Designing a nanobody against a bacterial histidine phosphatase family protein

The target sequence: MADDQPPSAPVVIYLTRHAEKNSGPDPALSERGLLRARNIATMLRRAGIAHIYATPFRRAHQTAEALALRMSLTVESYDPGAQAAFARHLLALGGNALVVGHTDTLPELISLLGGTPGMPFLETDFDRVYQLVVAADGLVTTTLLASLP

The starting nanobody, a VHH of 125 residues: QVQLVESGGGLVQAGGSLRLSCAASGRTGSIFEMGWFRQAPGKEREFVAAINWFDGGTYYADSVKGRFTISRDNAKNTVYLQMNSLKPEDTAVYYCAAEVYVGPTYESVEAYDYWGQGTQVTVSS

Modelled complex:
Amino acid sequence: MADDQPPSAPVVIYLTRHAEKNSGPDPALSERGLLRARNIATMLRRAGIAHIYATPFRRAHQTAEALALRMSLTVESYDPGAQAAFARHLLALGGNALVVGHTDTLPELISLLGGTPGMPFLETDFDRVYQLVVAADGLVTTTLLASLP
Amino acid sequence: QVQLVESGGGLVQAGGSLRLSCAASGRTGSIFEMGWFRQAPGKEREFVAAINWFDGGTYYADSVKGRFTISRDNAKNTVYLQMNSLKPEDTAVYYCAAEVYVGPTYESVEAYDYWGQGTQVTVSS
Repeated sequence: MADDQPPSAPVVIYLTRHAEKNSGPDPALSERGLLRARNIATMLRRAGIAHIYATPFRRAHQTAEALALRMSLTVESYDPGAQAAFARHLLALGGNALVVGHTDTLPELISLLGGTPGMPFLETDFDRVYQLVVAADGLVTTTLLASLP
Repeated sequence: QVQLVESGGGLVQAGGSLRLSCAASGRTGSIFEMGWFRQAPGKEREFVAAINWFDGGTYYADSVKGRFTISRDNAKNTVYLQMNSLKPEDTAVYYCAAEVYVGPTYESVEAYDYWGQGTQVTVSS
């Protein structure tokens, strides 16, 4: 009758868009973007992050690098074209994660995780940090936080 | 930790071909890009080619475009450099490198965190 619940503790997944970037193909973060990435690292330093993922673009990886270095982790690539599989992977991990994506991919990923993406992104929206708390019973609470510039 | 081992260097006549291999081991899931650099005696180490570890996108120095091809074999965690139409100016020690902590560019030596030991390529006229 009752489904077997996983024995794991709640999982907290943080999701953000890559920070401000330069122009060009596969651009790196701008100076402003690098500052935001450092501020994300400060913001999340006590969030228990055990896994860090980014799409395979320079700007996405760089957004998570300051936190990765602080936590002695590396940033791992994920395929934004296979988000259903990635969402299942995230929910099965058993530890907290930071995920860096894009304006056009994050709303779907948030929804796949059971969260609420809210208002569409404007191109100038670089400060959204979604906190998804995934309870053992599958209830997901979405809180939208903001990173400092 | 990532370890890189190059192979395939040697002596070849101008106009000939050579294929270098770079086998990666250790925590290879953390690799963002792999690159090939080269260093001729008395010169600075210079960029040759790079490949994104995940999606296979490739980049080349102008001096090797059309002659060299970088590729990867995900099953073997190995990157290759196919060098065709070799010139004496291509003579150098060739180094494989891995970018794990992502910096601003794929072209600079400073962007790469792990390096192989190098393999000598000598192109005789």

The target site combines helical residues, including Arg58, His61, Gln62, Glu65 and Leu69, with loop residues such as Asp26, Pro56, Phe57, Thr74 and Ser77 to Asp79. All three nanobody CDR loops reach it. Numbering is sequential along each chain and follows no antibody scheme. Every structure and every change in binding here comes from a computer model, and none is measured. Each step modifies the best design so far and is compared with it.

1. The nanobody's Ser30, in CDR1, rests against target Thr74. What does S30Y do? Prediction: binding is much weaker, and the starting design stays. The model cannot place the variant reliably, so its contacts offer no explanation.

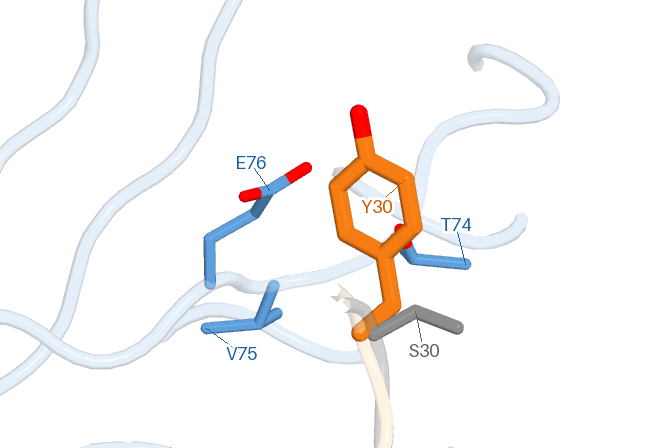
S30Y is overlaid on the earlier design's pose near target Thr74, Val75 and Glu76, with the old side chain gray, the new one orange and target residues blue. Each close-up shows one of several predicted models, with close polar atoms joined by dashes; the discussion ignores those that don't recur across predictions.

2. Nanobody Asp55 in CDR2 grazes target Pro56, and Tyr106 in CDR3 grazes target Arg58. What follows from D55P with Y106F? Prediction: binding is much weaker, with no dependable pose, and both are dropped. Proline restricts the backbone and phenylalanine lacks a hydroxyl, but either change could be responsible.

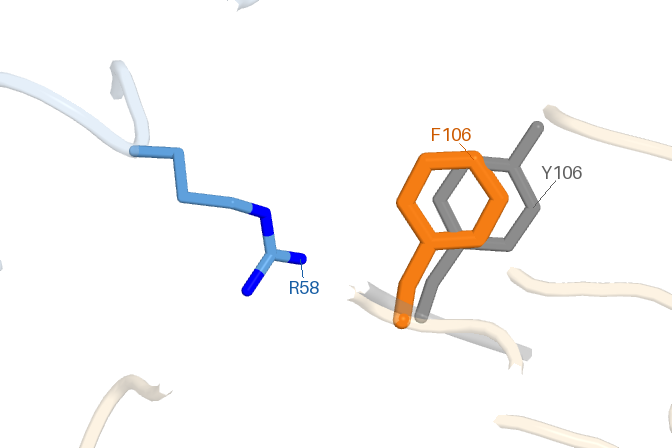
Y106F is shown beside target Arg58.

3. Nanobody Phe54 in CDR2 lies against target Pro56, Ser77, Tyr78 and Asp79. Val102 in CDR3 contacts target Arg58, His61 and Gln62 and makes a backbone hydrogen bond to Glu65. How do F54Q and V102Y fare together? Prediction: much weaker binding, so the starting design remains. No reliable pose emerges. Losing one ring may cost packing and adding the other may crowd the helix, though the two effects cannot be separated.

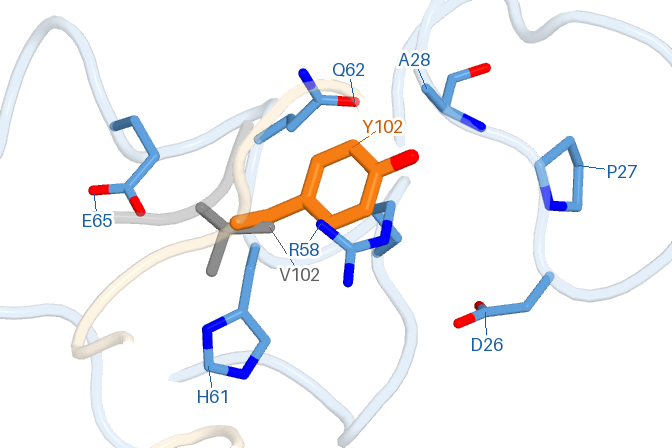
V102Y is overlaid on the earlier design's pose near target Arg58, His61, Gln62 and Glu65.

4. Tyr101, in the nanobody's CDR3, packs against target Leu69 and Thr74. What happens when Y101F removes its hydroxyl? Prediction: binding is much stronger, and this becomes the best design so far. Phe101 contacts target Glu65 and Leu69. Nanobody Asp55 now rests on Pro56, and Val102 gains a backbone hydrogen bond to Gln62. In this design, the less polar ring may let CDR3 settle more closely against the helix.

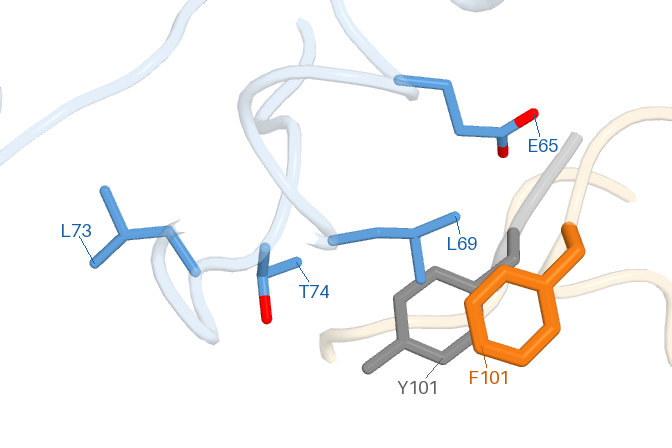
Y101F is shown with target Glu65, Leu69, Leu73 and Thr74.

5. Nanobody Phe54 covers target Pro56 and Ser77 to Asp79, while Phe101 meets Glu65 and Leu69. What if F54I and F101M make both aliphatic? Prediction: binding is much weaker, and neither is kept. Met101 retains both partners, but Ile54 reaches only Pro56 and Ser77. The lost contacts point toward position 54, although methionine may share the blame.

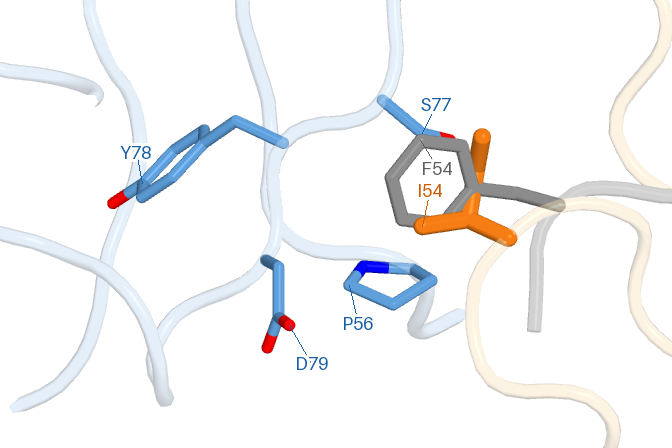
F54I is shown with target Pro56, Ser77, Tyr78 and Asp79.

6. In the nanobody's CDR3, Thr105 brushes target Arg58 and Ala111 has no steady partner. What comes of T105S with A111S? Prediction: stronger binding, and both are carried forward. Each serine only grazes Arg58, so the contacts do not explain the gain or assign it to either mutation.

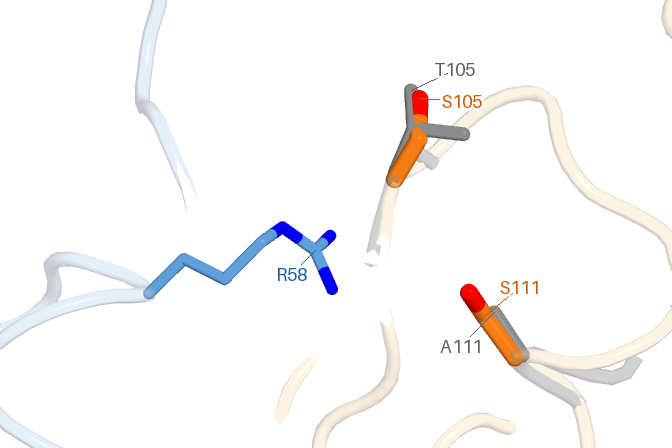
T105S and A111S are shown near target Arg58.

7. Nanobody Phe54 still spans target Pro56, Ser77, Tyr78 and Asp79. What does F54Q do alone? Prediction: binding is much weaker, so phenylalanine stays. Gln54 keeps Pro56 and Ser77 but loses Tyr78 and Asp79. This single mutation isolates the position and suggests that a flexible, polar side chain cannot replace the ring's broad, flat surface.

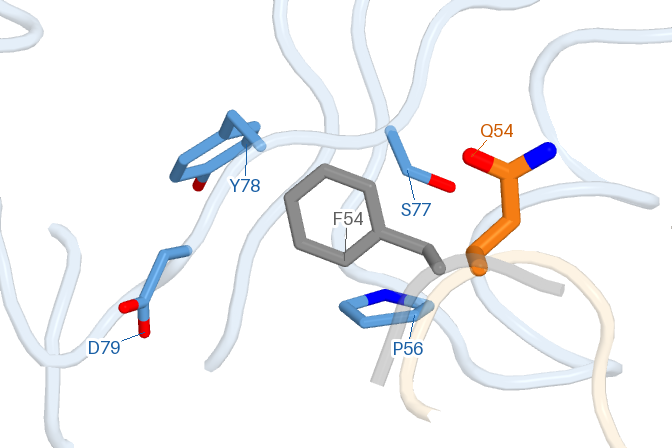
F54Q is shown with target Pro56, Ser77, Tyr78 and Asp79.

8. How does F54T, with its short, branched side chain, compare with phenylalanine on those same target residues? Prediction: again binding is much weaker, and the mutation is set aside. Thr54 reaches only Pro56 and Ser77, and a new contact between nanobody Val102 and target Glu65 does not compensate. Isoleucine, glutamine and threonine differ in polarity yet lose the same partners, so size and shape probably matter most here.

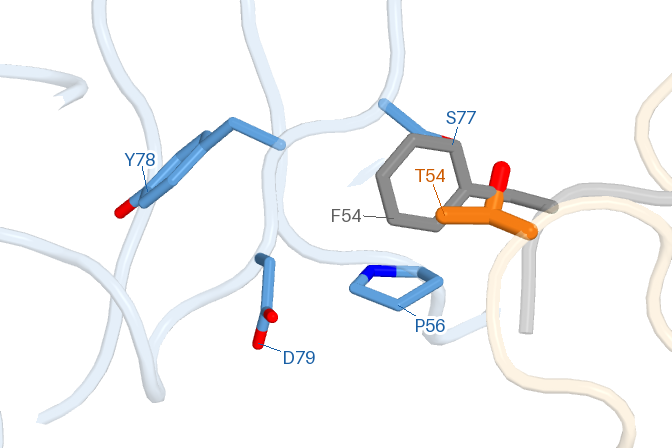
F54T is shown with target Pro56, Ser77, Tyr78 and Asp79.

9. Nanobody Pro104 in CDR3 lightly touches target Ala28 and Arg58, and Ser111 brushes Arg58. What is the effect of P104R with S111Y? Prediction: much weaker binding, and both are discarded. Arg104 packs against Ala28, while Tyr111 finds no steady partner. Proline may have been holding the loop in shape, or a positive charge may be unwelcome near Arg58, but the tyrosine could also contribute.

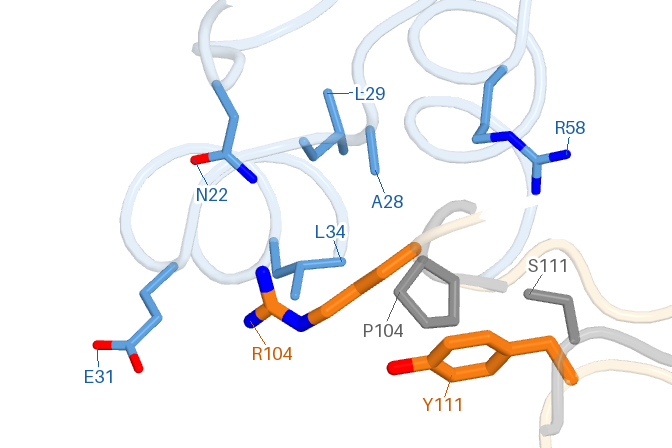
P104R and S111Y are shown near target residues including Ala28, Glu31 and Arg58.

10. Nanobody Phe101 now rests on target Leu69, and Tyr106 grazes Pro25 and Arg58. Where do F101Y and Y106R lead? Prediction: binding is much weaker, leaving the design from step 6 in place. The model finds no trustworthy pose. The pair undoes step 4 and brings a positive charge near Arg58, and either could matter.

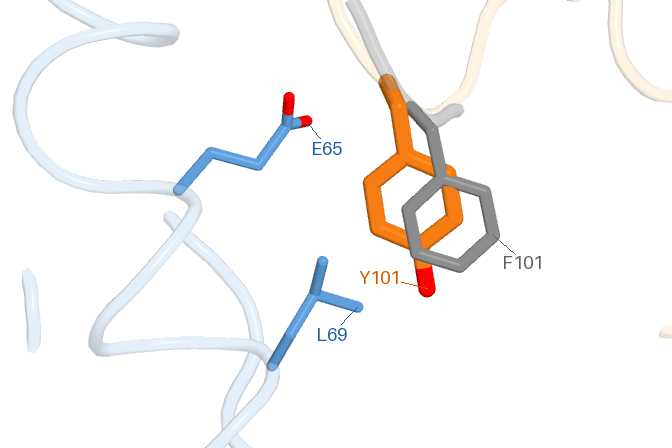
F101Y is overlaid on the earlier design's pose beside target Glu65 and Leu69.

11. Nanobody Ser30 now only brushes target Thr74, and Asp55 lies on Pro56. What do S30Y and D55T bring? Prediction: binding is weaker, and neither is adopted. Tyr30 packs against Thr74 and Thr55 stays on Pro56, so the contacts give no clear cause. Tyrosine can evidently fit at position 30 in this model, but it has appeared in no improved design.

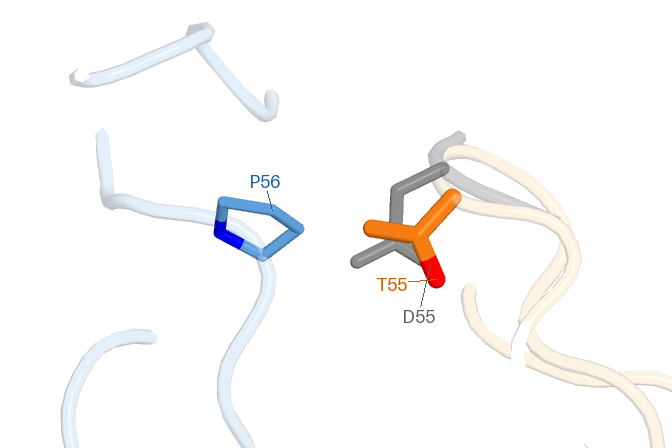
D55T is shown beside target Pro56.

12. Nanobody Asn52 in CDR2 hydrogen-bonds to the backbone of target Pro56. Val102 packs against target Arg58, His61 and Gln62, with backbone hydrogen bonds to Gln62 and Glu65. What results from N52Y with V102I? Prediction: much weaker binding, so both are left behind. Tyr52 trades Pro56 for packing and a hydrogen bond with target Asp26. Ile102 adds packing on Glu65 but loses the bond to Gln62. Nanobody Phe32 also leaves Pro56, and Glu33 is no longer close to Asp26. The larger side chains may disturb a close fit, with their separate shares unknown.

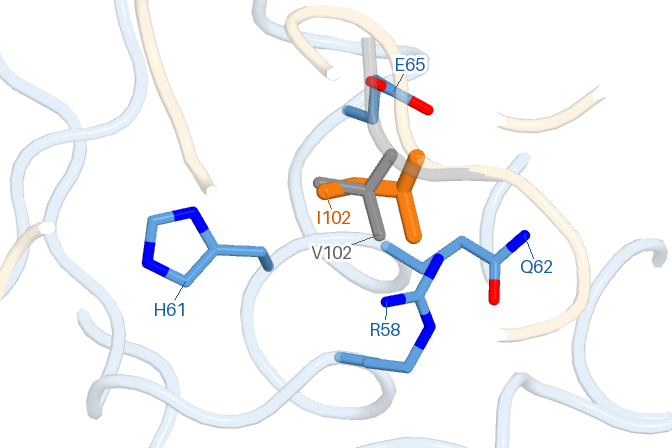
V102I is shown with target Arg58, His61, Gln62 and Glu65.

13. Nanobody Glu33 in CDR1 forms a salt bridge with target Arg58 but sits near the like charge of Asp26. Nanobody Asp55 rests on Pro56. What happens when E33A and D55S remove both negative charges? Prediction: binding is stronger, giving a new best design so far. Ala33 has no steady contact, Ser55 stays on Pro56, and nanobody Phe32 loses its contact with Pro56. Nanobody Tyr106 now packs against Asp26 and Arg58 and hydrogen-bonds to Asp26. Removing Glu33 may relieve repulsion and make room for that tyrosine, while nanobody Glu99 still pairs with Arg58. Neither mutation is tested alone, so the credit goes to the pair.

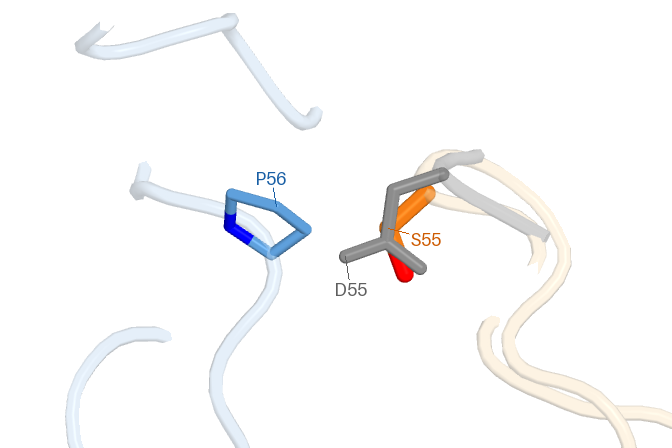
D55S is shown beside target Pro56.

14. Nanobody Gly57 in CDR2 has no steady target contact, and Phe101 lies on target Leu69. How does G57I with F101Y compare? Prediction: binding is about the same, and the design from step 13 stays. Ile57 finds no partner, and Tyr101 keeps Leu69. Unless the two mutations offset each other, the advantage of phenylalanine in step 4 seems to depend on the rest of the design.

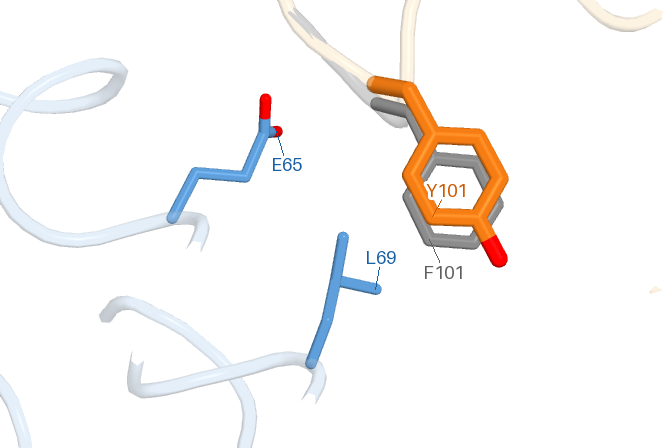
F101Y is shown with target Glu65 and Leu69.

15. Nanobody Gly29 in CDR1 brushes target Thr74, while Tyr106 packs against Asp26 and Arg58 and hydrogen-bonds to Asp26. What do G29S and Y106R do? Prediction: binding is weaker, and both are passed over. Ser29 still only brushes Thr74, and nanobody Val102 gains contact with Glu65. Arg106 forms a salt bridge with Asp26 but lies near the positive Arg58. Repulsion and lost ring packing may outweigh the new bridge, though Ser29 could play a part.

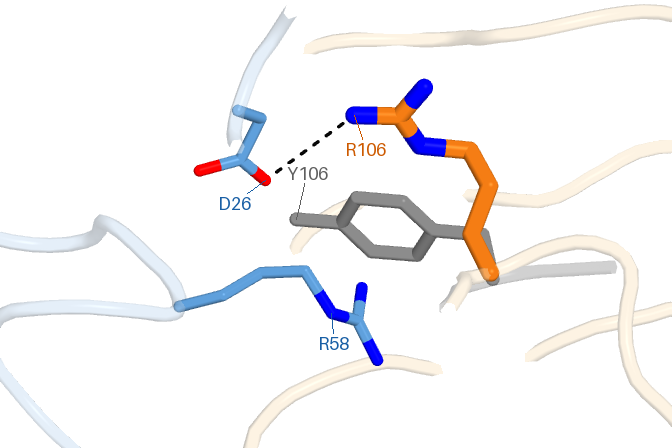
Y106R is shown with target Asp26 and Arg58.

16. Nanobody Phe32 in CDR1 packs against target Phe57, Arg58 and His61, and Phe101 against Leu69. What is the result of F32I with F101N? Prediction: much weaker binding, and both rings are retained. The variant has no reliable pose. Losing two aromatic surfaces at once plausibly costs too much packing, but the importance of each remains open.

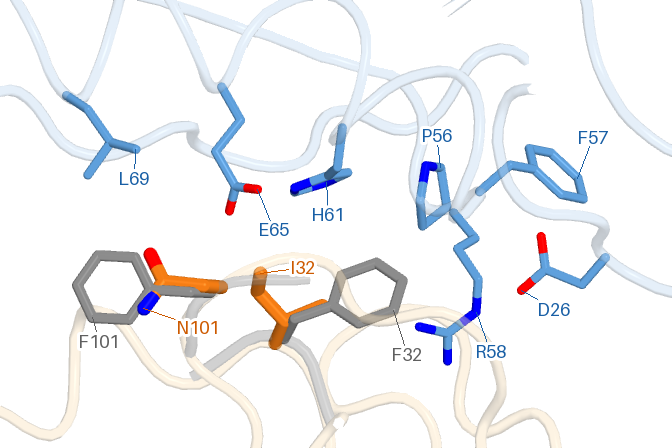
F32I and F101N are overlaid on the earlier design's pose near target Phe57, Arg58, His61 and Leu69.

17. Nanobody Phe54 covers target Pro56 and Ser77 to Asp79, and Glu99 in CDR3 forms a salt bridge with Arg58. How do F54N and E99T turn out? Prediction: binding is much weaker, with no credible pose, and neither is kept. The earlier substitutions at position 54 suggest that losing the ring could suffice, so the value of the salt bridge cannot be judged separately.

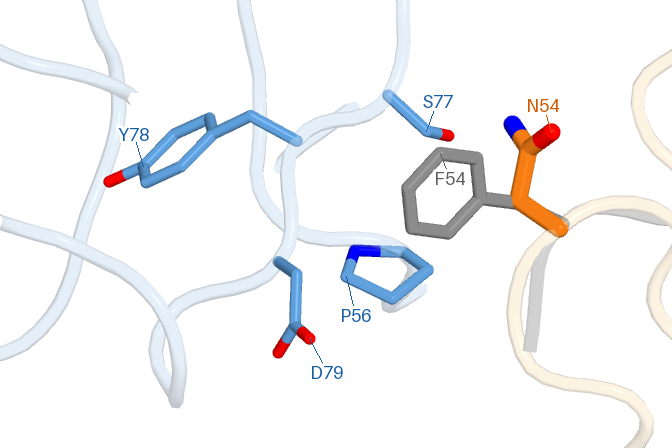
F54N is overlaid on the earlier design's pose near target Pro56, Ser77, Tyr78 and Asp79.

The best design overall comes from step 13 and carries E33A, D55S, Y101F, T105S and A111S. Its predicted binding is much stronger than that of the starting nanobody, and the model is confident in its interface.

The final sequence: QVQLVESGGGLVQAGGSLRLSCAASGRTGSIFAMGWFRQAPGKEREFVAAINWFSGGTYYADSVKGRFTISRDNAKNTVYLQMNSLKPEDTAVYYCAAEVFVGPSYESVESYDYWGQGTQVTVSS

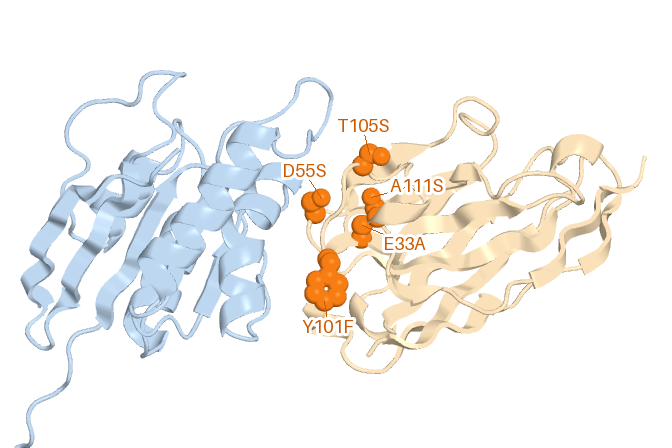
The whole final complex is shown with the target pale blue, the nanobody pale orange and the side chains that differ from the start as orange spheres.

What, then, does this target want from a binder? The predictions most clearly favor a broad ring at nanobody position 54, where phenylalanine spans target Pro56 and Ser77 to Asp79. They also favor phenylalanine at 101 against target Leu69, although tyrosine appears tolerable in one later design.

Other positions are supported by the modelled contacts and by paired mutations. Nanobody Phe32 lays a ring against target Phe57, Arg58 and His61, and Asn52 bonds to the Pro56 backbone. Compact Val102 and Gly103 make backbone hydrogen bonds to the helix bearing Arg58, Gln62 and Glu65. Around target Asp26 and Arg58, the predictions favor acidic Glu99 as the arginine's partner and neutral Tyr106 touching both. Small, uncharged residues at 33 and 55 are favored as a pair, as are serines at 105 and 111.

The predictions argue against smaller, nonaromatic residues at 54 and, less directly, against added bulk at 30, 52 or 102 and arginine at 104 or 106. Where the target sets opposite charges side by side, they suggest caution, since a residue that forms a salt bridge with one may be repelled by the other.